The binder covers a largely hydrophobic surface of a START domain-containing protein from Candidatus Tanganyikabacteria bacterium. Strands supply aromatic and aliphatic side chains, while the neighboring loops and a helix add tryptophans, prolines and scattered polar groups.

Target sequence: MLSFASDALAAERQSVRSKPSKFELSANDWAKIAEGEIAVRHVNRGQVNEFFTAGLVKAPVDDVFWYYEDHTNTMRYQNAIRGVRVEEDRTPKRGSGGQGGYRRLSYDLQLPWPVGARKFVLDLEGQGEAGKWGDIYWSKNSGGDCNCGADIDEMMGSYVVTPYPPNRNWSLVRYWVKANMNTWIPGWLVGFVQGRTIPHVVSQARADLEKSGTASKSARNP

The starting design is a 64-residue minibinder with three helices: SEEEDAMARELIEKLGVSLSDAIGIYIFLIFAGLAPDPDSDDDEVREAARVFMKVFEEVAERER

All structures and binding effects here are computed, and it would take experiments to confirm them. Each mutant is built on, and compared with, the best design so far, called the template. Edited residues always belong to the binder, and residues numbered above 64 to the target.

## Mutant 1: position 57

What does glycine in place of Glu57, in the third helix, do?

Result: It is expected to hurt binding. Glu57 rests against the target's Trp113, whereas glycine only grazes Trp113 and Pro114. Losing that packing may be the cost, along with glycine's tendency to loosen helices.

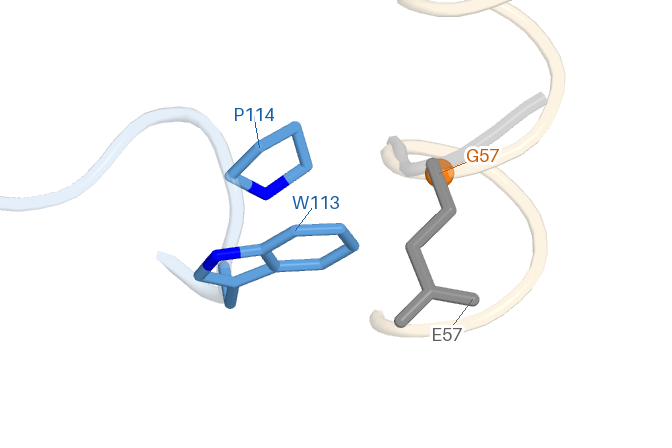
Glycine (orange, new) in place of Glu57 (gray, old), with target residues Trp113 and Pro114 (blue). The close-ups each come from a single predicted structure, whose polar contacts are dashed; some don't hold up in repeat predictions, and the text doesn't count them.

## Mutant 2: all three helices

What about phenylalanine in place of Leu11, glutamate in place of Asp21, lysine in place of Ile27 and proline in place of Ala48?

Result: Predicted binding diminishes sharply. The mutant cannot be placed reliably, so its contacts are unknown. Ile27 normally sits among the target's Leu109, Phe120 and Met155, an awkward home for a charge, and proline may disturb the third helix. Neither can be blamed alone.

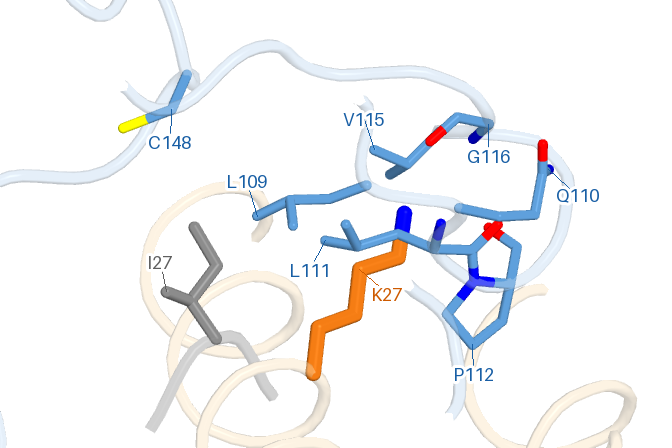
Lysine in place of Ile27, laid onto the template's pose near target Leu109, Leu111 and Cys148.

## Mutant 3: three valines and a tyrosine

How does the binder fare with valine in place of each of Ile27, Phe31 and Phe56, plus tyrosine in place of Ala35?

Result: The set is expected to hurt badly. The pose shifts, Val27 keeps only Cys148 of its former partners, and Val31 no longer reaches Tyr107 or Leu109. Val56 trades Leu111, Pro112 and Val115 for Pro114, while Tyr35 loses a backbone hydrogen bond to Asn79. The valines probably leave hydrophobic space unfilled.

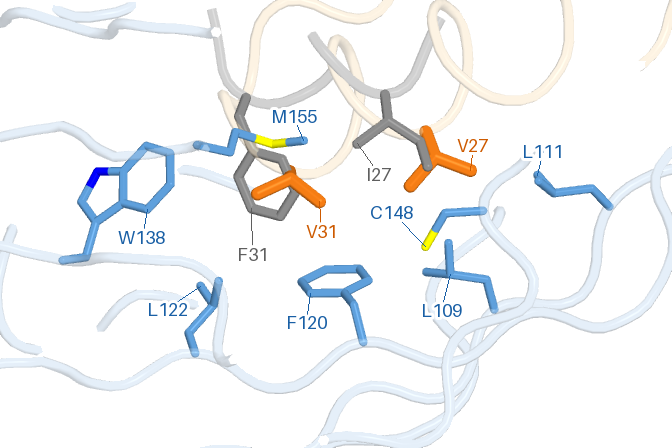
Valines in place of Phe31 and Ile27, with target Leu109, Phe120, Trp138 and Cys148.

## Mutant 4: position 21

Does threonine in place of Asp21, in the second helix, matter?

Result: Predicted binding hardly moves. Threonine stays against the target's Thr183 and adds a hydrogen bond to Asp151. Losses elsewhere, including the bond from binder Gly33 to His200, may offset that gain.

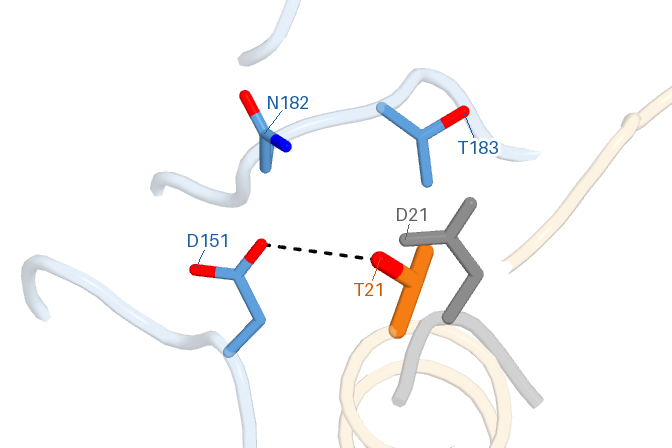
Threonine in place of Asp21, beside target Asp151, Asn182 and Thr183.

## Mutant 5: second and third helices

What follows from methionine in place of Ile27, valine in place of Ile30, glycine in place of Ala32 and arginine in place of Glu44?

Result: Together they are predicted to diminish binding. Met27 picks up Leu111 but loses Ile152 and Met155, and Val30 exchanges Ala80 and Ile81 for Phe120. Gly32 gives up the target's Phe51 while gaining a backbone bond to Tyr175. Arg44 stays beside Arg196, pairing like charges. Poorer packing and repulsion could both contribute.

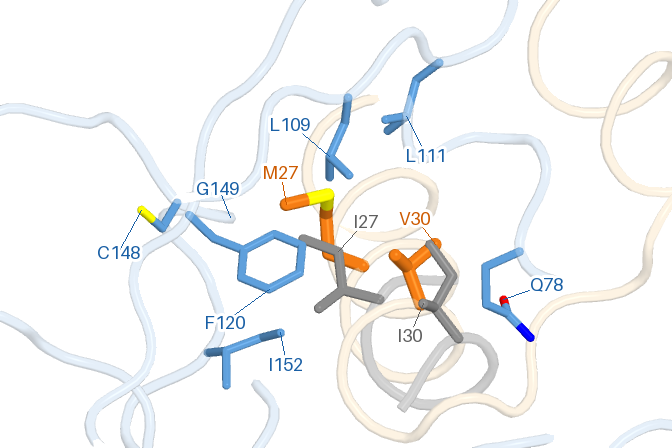
Methionine in place of Ile27 and valine in place of Ile30, near target Leu109, Leu111 and Phe120.

## Mutant 6: position 53

And arginine in place of Met53, in the third helix?

Result: This is expected to help, and the mutant becomes the template. Methionine lies against the target's Pro112, while arginine only brushes Pro112 and Trp113. The contacts do not explain the gain.

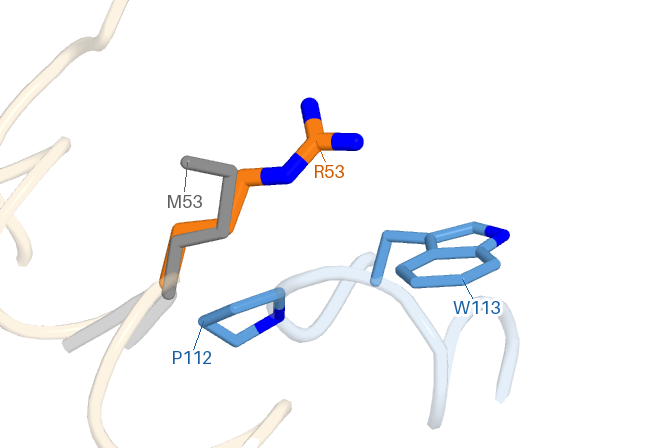
Arginine in place of Met53, beside target Pro112 and Trp113.

## Mutant 7: one edit per helix

What happens with methionine in place of Leu15, proline in place of Leu29 and isoleucine in place of Ala48?

Result: The trio is predicted to boost binding, and all three join Arg53 in the template. Met15 extends the contact with Pro186 to Trp184 and Ile185. Ile48 keeps Phe192 and swaps Arg196 for Trp188. Pro29, like the leucine before it, makes only glancing contact. Better coverage of this greasy stretch is a plausible reason, though no edit is tested alone.

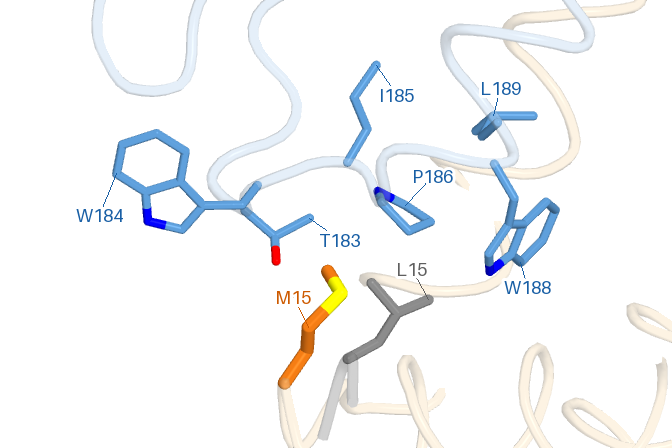
Methionine in place of Leu15, with target Trp184, Ile185 and Pro186.

## Mutant 8: arginines and branched side chains

How about arginine in place of both Ser20 and Glu57, leucine in place of Ile30 and valine in place of Ile48?

Result: No real change in binding is expected. Leu30 keeps Ile81 but loses Ala80 and Leu109, while Arg20 settles against Ala150 and Asp151. Val48 and Arg57 retain their predecessors' aromatic partners, which may explain the tolerance.

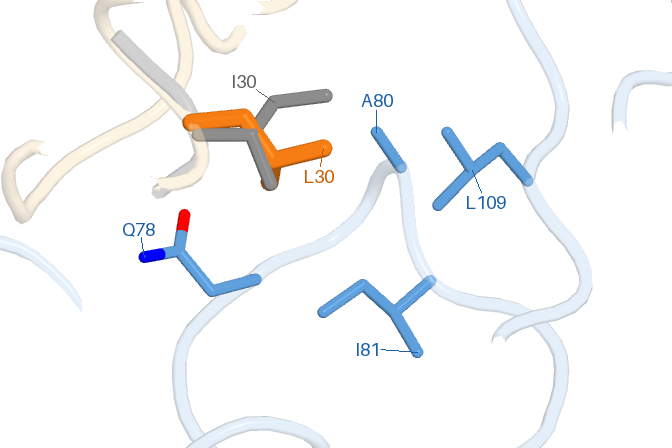
Leucine in place of Ile30, near target Gln78, Ala80, Ile81 and Leu109.

## Mutant 9: position 20

What does arginine in place of Ser20 do alone?

Result: Modelled binding stays level, and the template keeps serine. Ser20 hydrogen-bonds to the backbone of Gly149 and Asp151. Arginine bonds to that of Ala150 instead and forms a salt bridge with Asp153, apparently an even trade along this target loop.

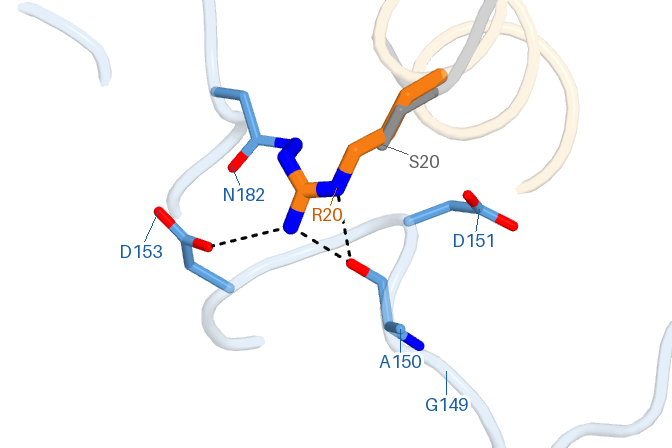
Arginine in place of Ser20, with target Gly149, Ala150, Asp151 and Asp153.

## Mutant 10: positions 15, 26 and 34

What comes of serine in place of Met15, isoleucine in place of Tyr26 and phenylalanine in place of Leu34?

Result: A large loss of binding is predicted. Small, polar Ser15 gives up the stretch from Trp184 to Pro186. Ile26 finds no lasting partner where tyrosine meets Leu111 and Pro112. In the binder's loop, Phe34 keeps Thr197 but exchanges Arg196 and His200 for Phe192. Uncovering two hydrophobic patches at once probably contributes.

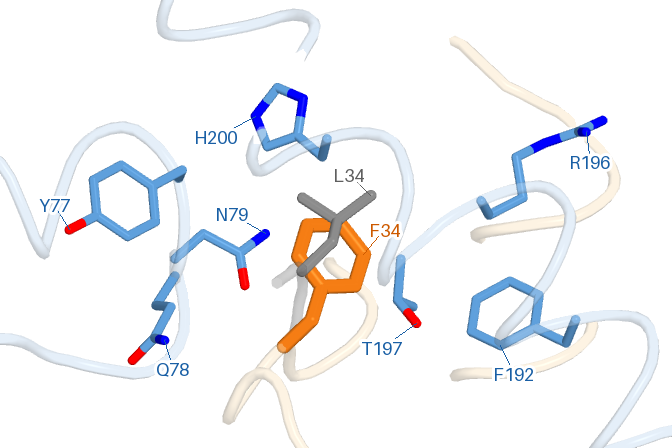
Phenylalanine in place of Leu34, near target Phe192, Arg196, Thr197 and His200.

## Mutant 11: positions 26, 34, 52 and 57

What if we put arginine in place of Tyr26, valine in place of Leu34, tyrosine in place of Phe52 and alanine in place of Glu57?

Result: These edits are expected to hurt severely. The binder adopts a different pose, with Arg26 pairing with Asp151 and Val34 meeting Phe192. Tyr52 leaves Trp188 and Leu189 for Pro112, and Ala57 loses Trp113. With so much rearranged, no single cause stands out.

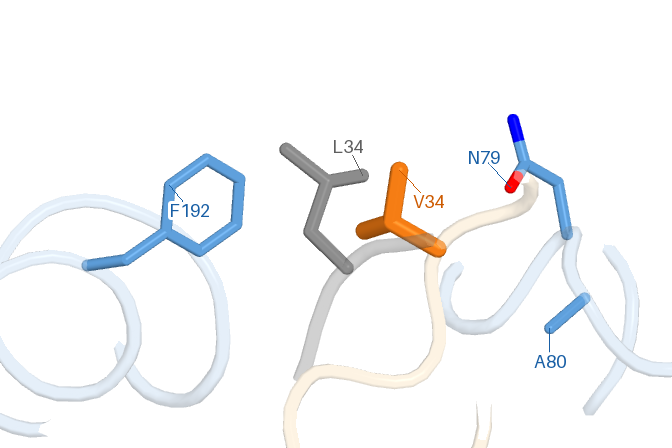
Valine in place of Leu34, with the old binder laid onto the new pose near target Asn79, Ala80 and Phe192.

## Mutant 12: positions 31, 37, 53 and 56

How do tyrosine in place of Phe31, lysine in place of Asp37, leucine in place of Arg53 and isoleucine in place of Phe56 play out?

Result: They are predicted to diminish binding greatly. Tyr31 gains Met155 but loses Tyr107 and Leu109, perhaps because its hydroxyl suits this hydrophobic pocket poorly. Lys37 and Leu53 drop hydrogen bonds to Asn79 and the Trp113 backbone, respectively. Ile56 merely skims the loop where phenylalanine covers Pro112 and Val115. Any of these could matter.

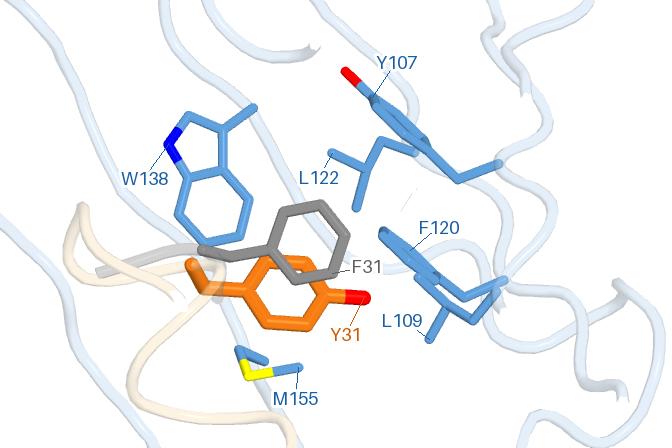
Tyrosine in place of Phe31, among target Tyr107, Leu109, Phe120 and Trp138.

## Mutant 13: position 21 revisited

Does glutamine in place of Asp21 make a difference?

Result: The edit is predicted to be about neutral. The longer side chain trades the target's Thr183 for contact with Asp151 and a hydrogen bond to the Asn182 backbone. Taken with threonine, this suggests the position accepts various polar residues.

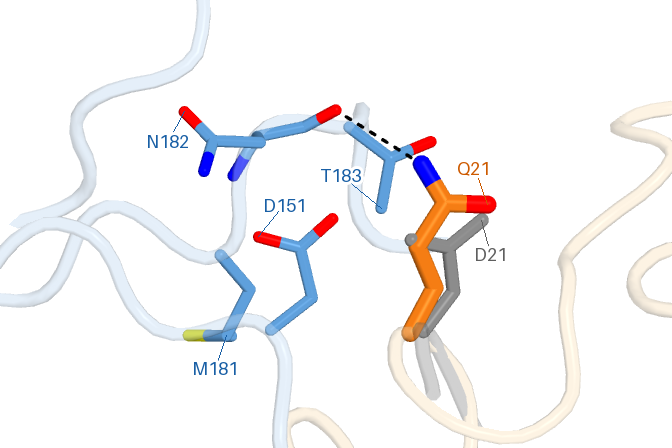
Glutamine in place of Asp21, beside target Asp151, Asn182 and Thr183.

## Mutant 14: position 44

What is the effect of tyrosine in place of Glu44?

Result: Binding is expected to stay much the same. Both residues lie against Phe192 and Arg196 on the target's helix. Tyrosine forfeits the salt bridge to Arg196, but a hydrogen bond to the Phe192 backbone may compensate.

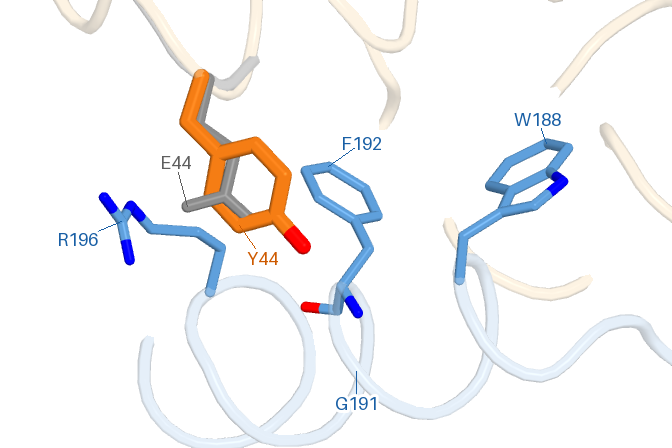
Tyrosine in place of Glu44, with target Phe192 and Arg196.

## Mutant 15: position 56

How does methionine in place of Phe56 compare?

Result: The prediction is essentially unchanged. Methionine covers the same target residues, Pro112 and Val115, so an aromatic ring seems optional here. The template retains phenylalanine.

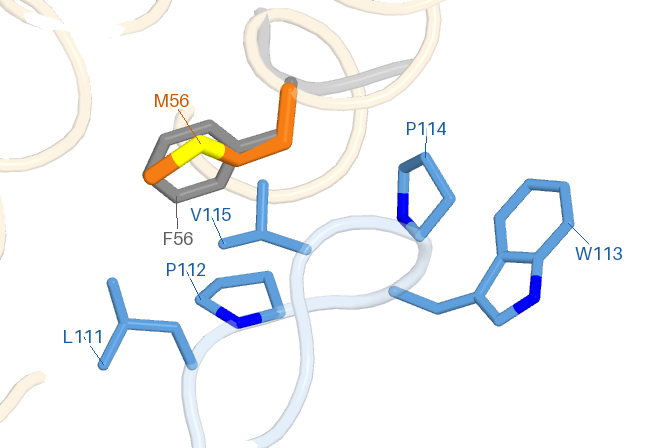
Methionine in place of Phe56, near target Pro112 and Val115.

## Mutant 16: position 56 revisited

And alanine in place of Phe56?

Result: Alanine is expected to hurt. Its methyl group scarcely reaches the target's loop, and firm contact with Pro112 and Val115 disappears. Since methionine is tolerated, hydrophobic reach is probably what counts.

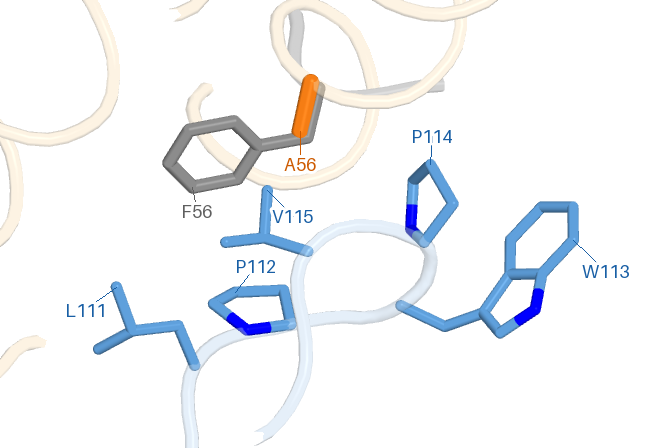
Alanine in place of Phe56, beside target Leu111 through Val115.

## Mutant 17: positions 21, 25, 37 and 53

What about glutamine in place of Asp21, leucine in place of Ile25, asparagine in place of Asp37 and alanine in place of Arg53?

Result: Predicted binding gets a boost, and all four edits enter the template. Leu25 adds Ile185 and Leu189 to the existing Thr183 contact. Asn37 stays beside Asn79 but now hydrogen-bonds to the Pro222 backbone, Gln21 bonds to the Asn182 backbone, and Ala53 largely releases Trp113. Glutamine alone is neutral, so the gain likely comes from the other edits or the combination.

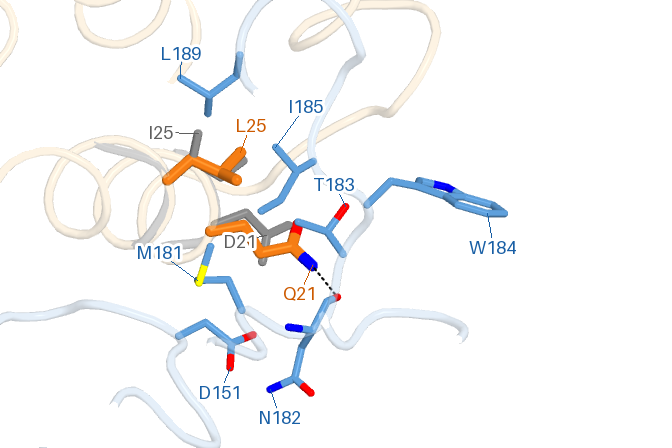
Leucine in place of Ile25 and glutamine in place of Asp21, with target Asp151, Asn182, Ile185 and Leu189.

## Mutant 18: positions 30, 39 and 56

What happens with leucine in place of both Ile30 and Phe56, and isoleucine in place of Asp39?

Result: The combination is predicted to diminish binding. Leu30 keeps only Ala80, losing Ile81, Leu109 and a backbone bond to Gln78. Leu56 loses Leu111, and Ile39 trades a backbone bond to Asn221 for contact with Gln78 and His200. Leu30 also appears in a neutral mutant, so it may not be the cause.

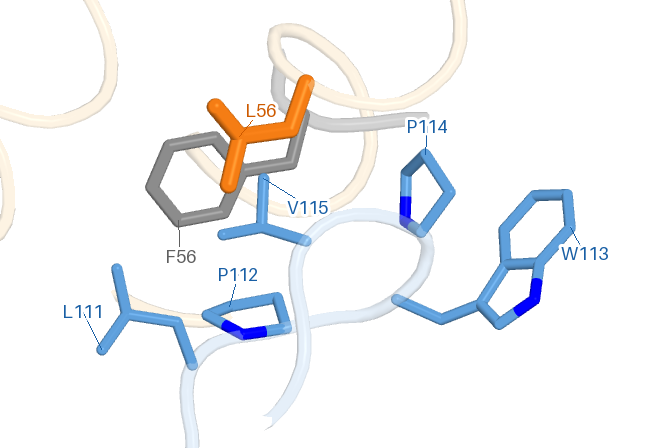
Leucine in place of Phe56, near target Leu111, Pro112 and Val115.

## The resulting design

Mutant 17 is the best overall and is predicted to bind far better than the start. It carries Met15, Gln21, Leu25, Pro29, Asn37, Ile48 and Ala53.

Final sequence: SEEEDAMARELIEKMGVSLSQAIGLYIFPIFAGLAPNPDSDDDEVREIARVFAKVFEEVAERER

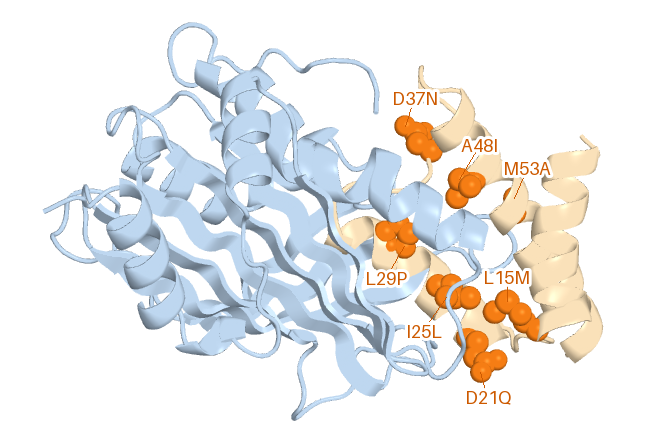
The final complex, with the target pale blue, the binder pale orange and side chains that differ from the start as orange spheres.

## What this target wants

The predictions favor a hydrophobic second helix against the target's strands. Binder Phe28 meets the target's Phe51, Val177 and Met181, while Phe31 sits among Tyr107, Phe120 and Trp138, with Ile27 and Ile30 alongside. Every mutant altering position 27 or 31 fares worse, though always with other edits present.

They also favor covering two further patches with sizable nonpolar or aromatic side chains. Binder Ile23, Tyr26 and Phe56 cover the loop from Leu111 to Val115, with methionine about as good at 56. Met15, Leu25, Ile48 and Phe52 cover the stretch from Trp184 to Phe192. Positions 20, 21 and 44 are more permissive, and new polar bonds there bring no predicted gain on their own.

The clearest things to avoid are alanine at 56 and glycine at 57, each expected to hurt by itself. More tentatively, the predictions argue against shrinking the side chains at 27 and 31 or putting polar groups there.